# Substitutions in a minibinder against a plant O-methyltransferase dimerisation domain-containing protein

The target is a plant O-methyltransferase dimerisation domain-containing protein from fabids.

Target sequence: MEETQREFHHEEEEEEEHADINIWKYILGFSEMAVVKCAIDLGIADAIESHGSPITLSDLSSTLGCAPSPLYRIMRFLMHRGIFKEKLTTQGSPGYAQTPLSRRLMRQGEHSMAALILLESSPVMLAPWLSLSAQVLANGTSSFEKAHGKDLWSYTAANPDHTPVSHWIGNGL

Starting binder sequence: MKKKKQIVSKSDQLYVVMLFDIILDGSGASDEILDDAADVIEDLENADDEVDFNEVMSSPKMQKVLKAFFNRR

This is the structural model for those sequences.
Amino acid sequence: MEETQREFHHEEEEEEEHADINIWKYILGFSEMAVVKCAIDLGIADAIESHGSPITLSDLSSTLGCAPSPLYRIMRFLMHRGIFKEKLTTQGSPGYAQTPLSRRLMRQGEHSMAALILLESSPVMLAPWLSLSAQVLANGTSSFEKAHGKDLWSYTAANPDHTPVSHWIGNGL
Amino acid sequence: MKKKKQIVSKSDQLYVVMLFDIILDGSGASDEILDDAADVIEDLENADDEVDFNEVMSSPKMQKVLKAFFNRR
Repeated sequence: MEETQREFHHEEEEEEEHADINIWKYILGFSEMAVVKCAIDLGIADAIESHGSPITLSDLSSTLGCAPSPLYRIMRFLMHRGIFKEKLTTQGSPGYAQTPLSRRLMRQGEHSMAALILLESSPVMLAPWLSLSAQVLANGTSSFEKAHGKDLWSYTAANPDHTPVSHWIGNGL
Repeated sequence: MKKKKQIVSKSDQLYVVMLFDIILDGSGASDEILDDAADVIEDLENADDEVDFNEVMSSPKMQKVLKAFFNRR
């Protein structure tokens, strides 16, 4: 009895100690998805794979045709999340290297999930999530259908550029 | 009145500040604001594995970063 009450009080103190940071992580959740989408849009993982070895910021920015400063910010965050990692180049300089996570971000390849990520981060797929409260109030009409006026399968048939969904779920259209 | 300590991993604190840095850069924040964000990130990278969330968020540089975040266009 006393041990159980001490554990409950300890758990509440830990919950309060992390509440603000955990809410900030929810606030920034879509921002993290946007950074991952940016990495796919820029072709970062594909460029590193084509380079064949760890690549410097300078070489990566030149390959991608983008400014090094914003690329550095993107890469620093992605490395902090473990999506890319630091490895020395053959010349001993710090470089960026692939991980199993970043290989899923390549636009092509056996493990690619890039098309699914680009679809799920698109405005058309985000809109149902942003209207989820309306779905909860509207007695079971799907969030996708509520936001777009048609179900996912009907929408996919009318908008063929969103067909990457069929890779991860059945394609009846 | 000083807020109670909220001891969090520096990894979680860096997650938040690095995303502020990216968003503010993309929103055209001044070089001074971006330098302030970079200084907070550098301090966190050099810190112990745990930090006081309220101390970081209330620091003068982080307060300027937060104000810029809420006023971004």

However plausible, the structures and binding effects described here are computed predictions, not measurements.

## 1. Q6V and L19Y

The binder substitutions Q6V and L19Y are together predicted to be strongly deleterious, and the starting design remains the baseline. Originally, loop residue Q6 hydrogen-bonds to target D20, while L19 in helix 1 rests against target L28, S31 and F77. The mutant cannot be placed reliably on the target. Valine lacks a hydrogen-bonding side chain and tyrosine may be too bulky, but their effects cannot be separated.

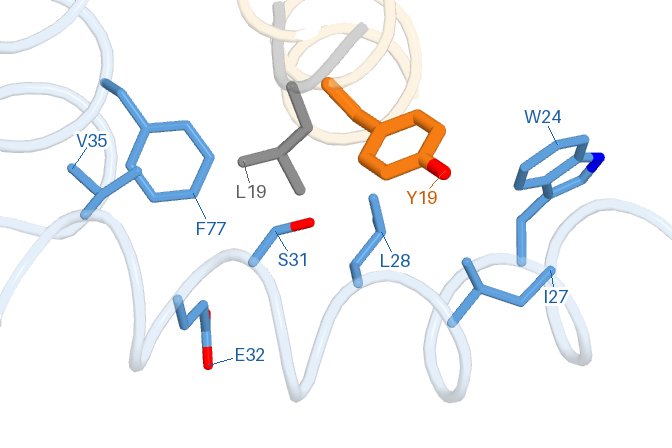
L19Y is shown with the old side chain in gray, the new one in orange, and target residues including L28, S31 and F77 in blue. The close-ups each come from a single predicted structure, whose polar contacts are dashed; the text goes by what most predictions agree on, which may be fewer bonds.

## 2. D12N

Predicted affinity falls with D12N. In helix 1, D12 lies against target I21 and forms a salt bridge with target K25. Asparagine hydrogen-bonds to the lysine but loses the charge pairing and the I21 contact, suggesting that a neutral amide is an incomplete replacement for the carboxylate.

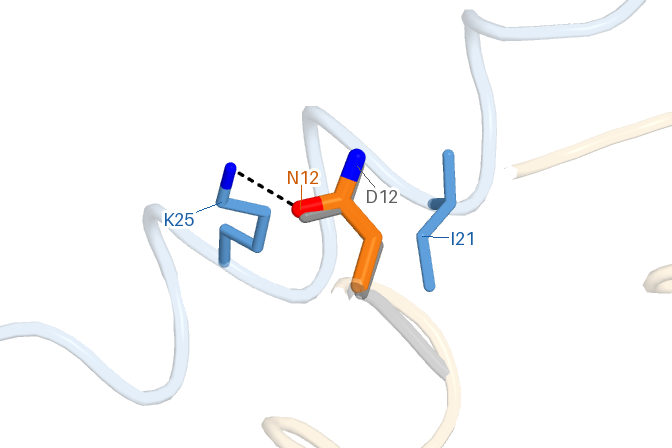
D12N is shown with target I21 and K25.

## 3. M18Q and D25S

The mutant carrying M18Q and D25S, both in helix 1, is inferior by the score. Glutamine retains methionine's contacts with target R76, F77 and H80, whereas serine touches target R73 without aspartate's salt bridge. A backbone hydrogen bond from binder I7 to target H18 also disappears. The cost could reflect the lost interactions, a polar amide beside an aromatic ring, or both.

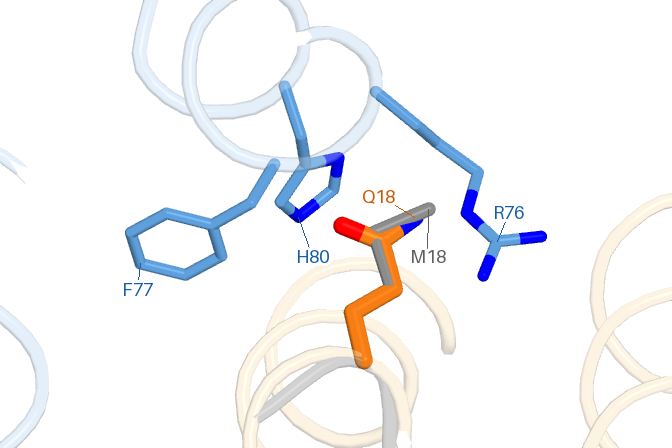
M18Q is shown with target R76, F77 and H80.

## 4. D25E and F69H

Combining D25E with F69H is predicted to be neutral, and neither is retained. The longer glutamate preserves the salt bridge to target R73, reaches target P70 and hydrogen-bonds to target S69. In helix 4, histidine gives up phenylalanine's contact with target W24. Gains and losses may cancel, or each may be small.

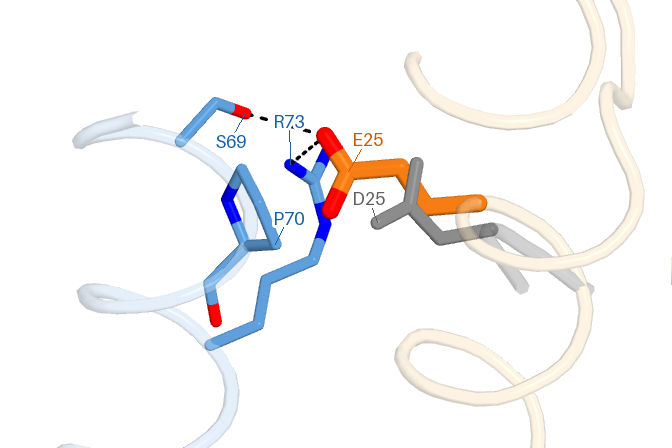
D25E is shown with target S69, P70 and R73.

## 5. L19S and D21Y

Pairing L19S with D21Y is computed to be highly unfavorable. In the baseline, L19 meets target L28 and F77, and nearby D21 forms salt bridges with target R73 and R76. No dependable binding arrangement emerges for the mutant. Loss of nonpolar bulk and loss of negative charge are both plausible causes.

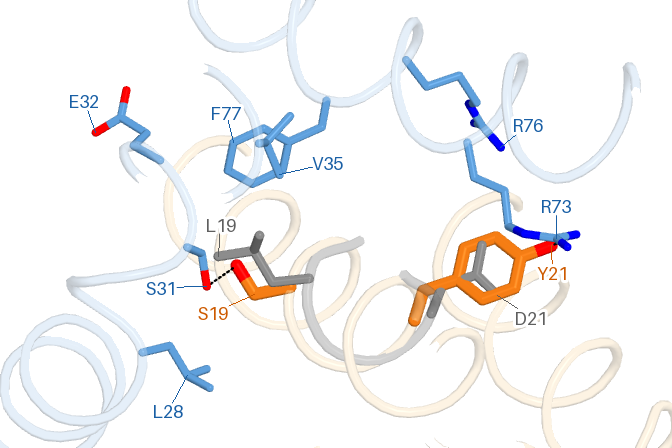
L19S and D21Y are shown with target residues including L28, R73, R76 and F77.

## 6. I22V

I22V lowers predicted affinity. This helix 1 isoleucine contacts target V35, R73, I74 and F77, but valine, one carbon smaller, reaches only R73 and I74. The extra carbon appears necessary to span this largely hydrophobic patch.

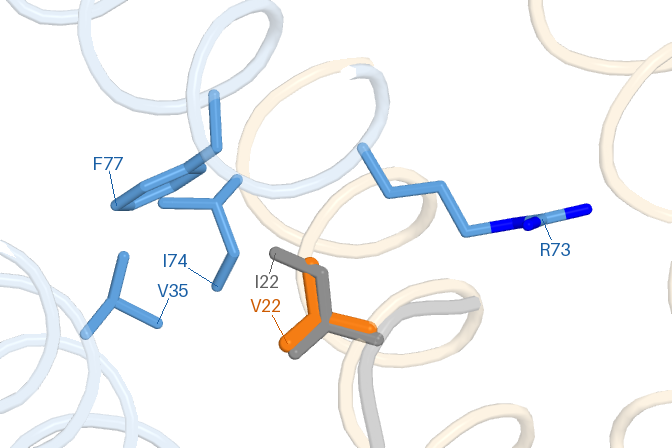
I22V is shown with target V35, R73, I74 and F77.

## 7. S27A

S27A is about level with the baseline by the score and is not adopted. Neither side chain at this helix 1 position engages the target consistently, which probably explains why the hydroxyl is dispensable.

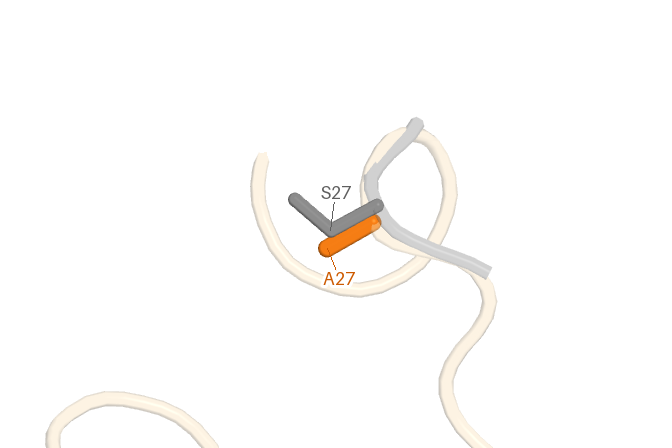
S27A is shown with no target residue close enough to draw.

## 8. V16W

The helix 1 substitution V16W is predicted to be deleterious. Valine sits against target I21 and L28, whereas tryptophan meets target W24, K25 and L28. Although some contacts form elsewhere, binder Q6 and I7 lose their hydrogen bonds to target D20 and H18, respectively. The large indole may shift the binder enough to disturb its N-terminal segment.

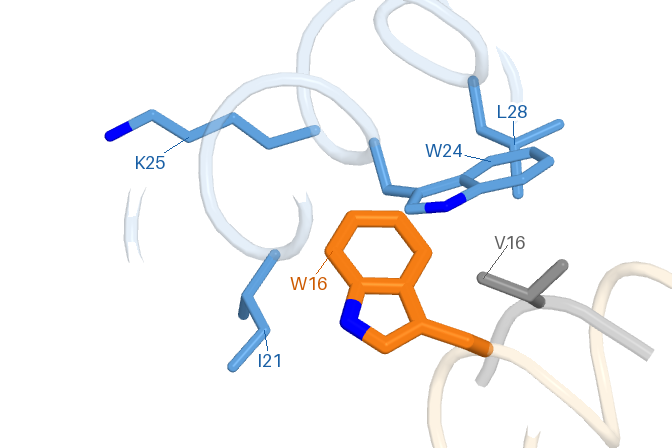
V16W is shown with target I21, W24, K25 and L28.

## 9. F20I

With F20I, predicted affinity rises, and this mutant becomes the baseline. Phenylalanine in helix 1 contacts target W24 and L28, while isoleucine keeps only L28 in this model. Binder V16 exchanges target I21 for W24, and binder I7 loses its backbone hydrogen bond to target H18. A smaller hydrophobic side chain may let the helix settle more comfortably, although the contacts alone do not explain the gain.

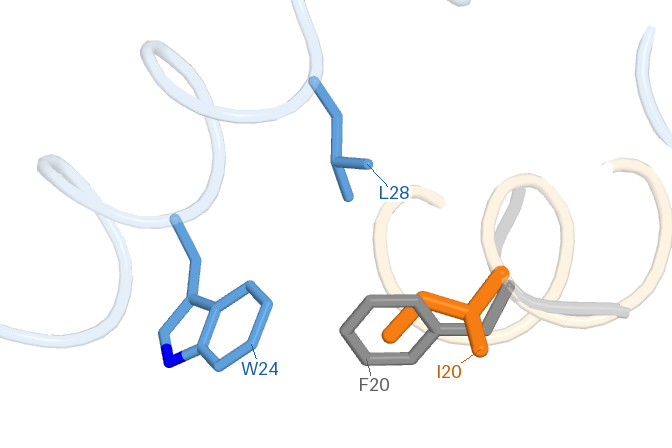
F20I is shown with target W24 and L28.

## 10. Q13L

Q13L leaves predicted affinity essentially unchanged and is not carried forward. Glutamine in helix 1 only grazes target I21, whereas leucine lies firmly against it. The nonpolar pairing is chemically reasonable but may be too peripheral to matter.

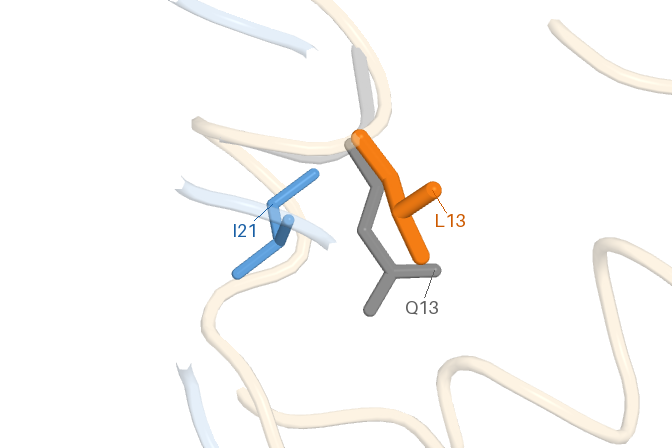
Q13L is shown with target I21.

## 11. L19R

Predicted affinity falls steeply with L19R. Baseline leucine fits among target L28, S31, E32 and F77. Arginine still touches L28 and F77 and hydrogen-bonds to S31 and the L28 backbone, but binder I7, D12 and V16 each lose a contact. The new bonds probably cannot repay the cost of fitting a long, charged side chain into a partly hydrophobic site.

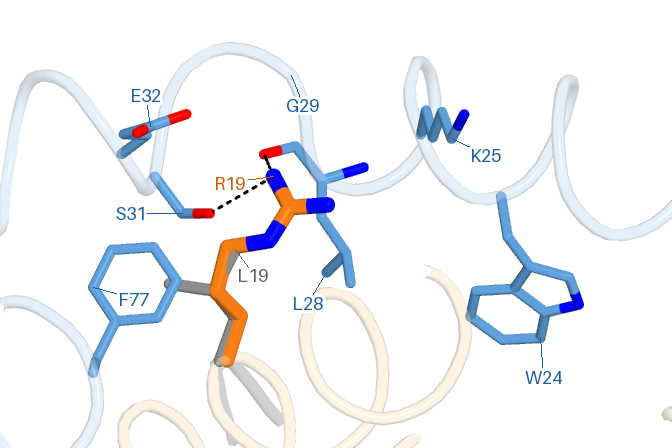
L19R is shown with target residues including L28, S31, E32 and F77.

## 12. D25S and A38D

Together, D25S and A38D are predicted to be beneficial, and both join F20I in the baseline. Serine gives up the salt bridge to target R73 and only brushes the surface. In helix 2, where alanine makes no persistent contact, D38 forms salt bridges with target R73 and R76, and binder L34 also comes against R73.

An acid at position 38 may be better placed than one at 25 because it reaches both arginines. However, neither substitution is tested alone, and D25S also occurs in the unfavorable mutant 3, so the gain belongs to the pair.

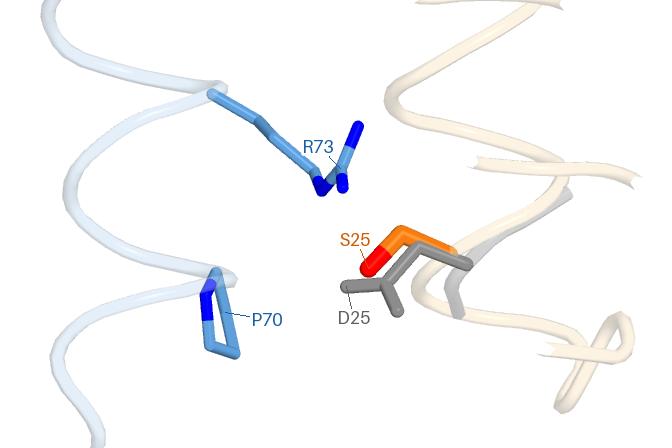
D25S is shown with target P70 and R73.

## 13. V16A and I22K

The mutant with V16A and I22K is far inferior by the score. Alanine largely loses valine's contacts with target I21, W24 and L28. Lysine retains target I74 but loses V35, R73 and F77. Both substitutions appear to erode hydrophobic packing, and lysine may also be repelled by target R73.

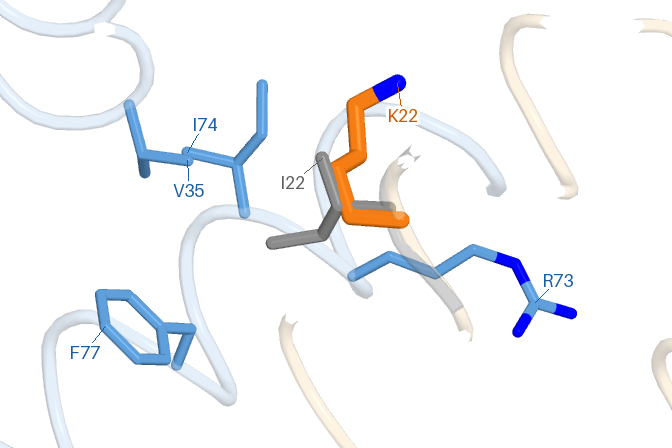
I22K is shown with target V35, R73, I74 and F77.

## 14. D43A

D43A is computed to be neutral, so the baseline stands. This helix 2 position has no stable target contact before or after, suggesting that its charge contributes little to the interface.

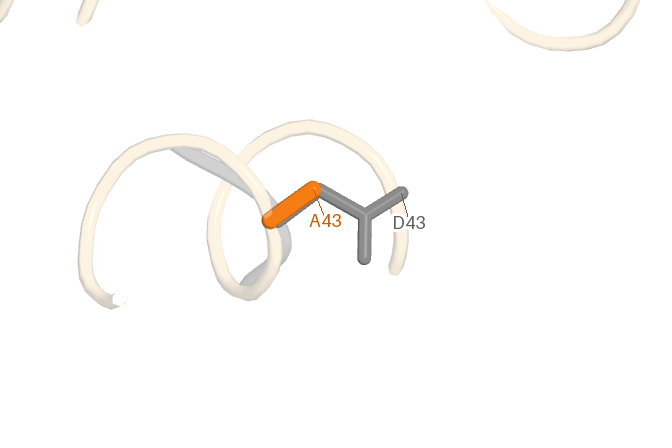
D43A is shown with no target residue within drawing range.

## 15. D12Q and D38Y

Introducing D12Q with D38Y is computed to be very unfavorable. Glutamine stays against target I21 but loses the salt bridge to target K25. Tyrosine forfeits the bridges to target R73 and R76, merely skimming target Y72 and R76. Losing both acids probably explains the decline, consistent with D12N, although their shares are unresolved.

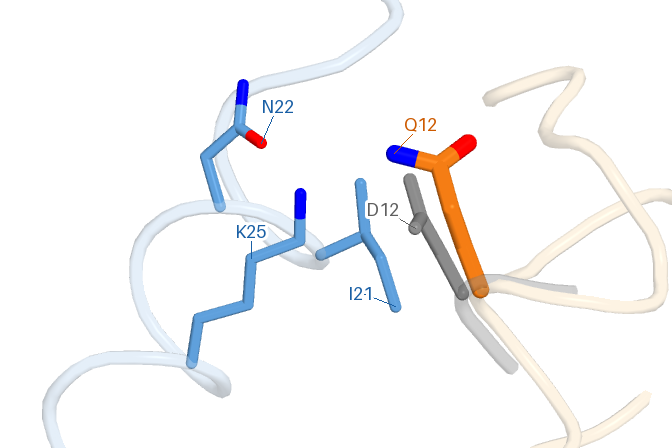
D12Q is shown with target I21, N22 and K25.

## Final design and target preferences

The best design carries F20I, D25S and A38D. It is far superior to the starting design by the score, and its interface is predicted with confidence.

Final binder sequence: MKKKKQIVSKSDQLYVVMLIDIILSGSGASDEILDDADDVIEDLENADDEVDFNEVMSSPKMQKVLKAFFNRR

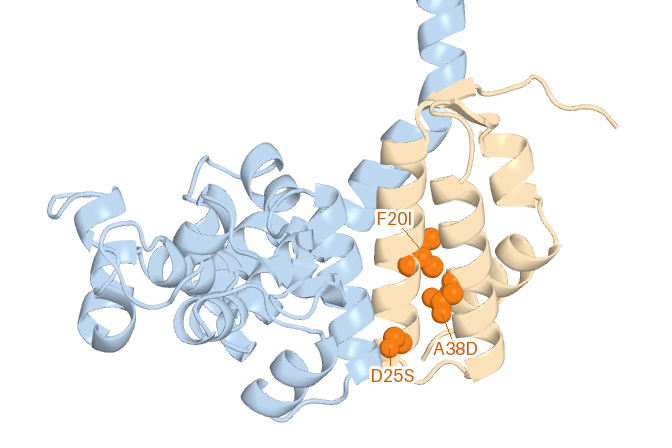
The final complex is shown with the target in pale blue, the binder in pale orange and the substituted side chains as orange spheres.

The predictions favor a hydrophobic face on binder helix 1 built from medium-sized aliphatic side chains. V16 and I20 cover target W24 and L28, L19 lies against target L28 and F77, and I22 reaches target V35, I74 and F77. Binder Y15 and M18 also meet target F77, while binder F53, M57, L66, F69 and F70 gather around target W24, although none of these is varied alone.

Around this core, the predictions favor acids facing the target's basic residues: binder D12 opposite K25, and binder D21 and D38 opposite R73 and R76. They argue against neutralizing these acids, placing tryptophan at position 16, shortening I22, or putting polar or charged side chains at positions 19 and 22. Side-chain fit and charge placement appear to matter more than simply adding contacts.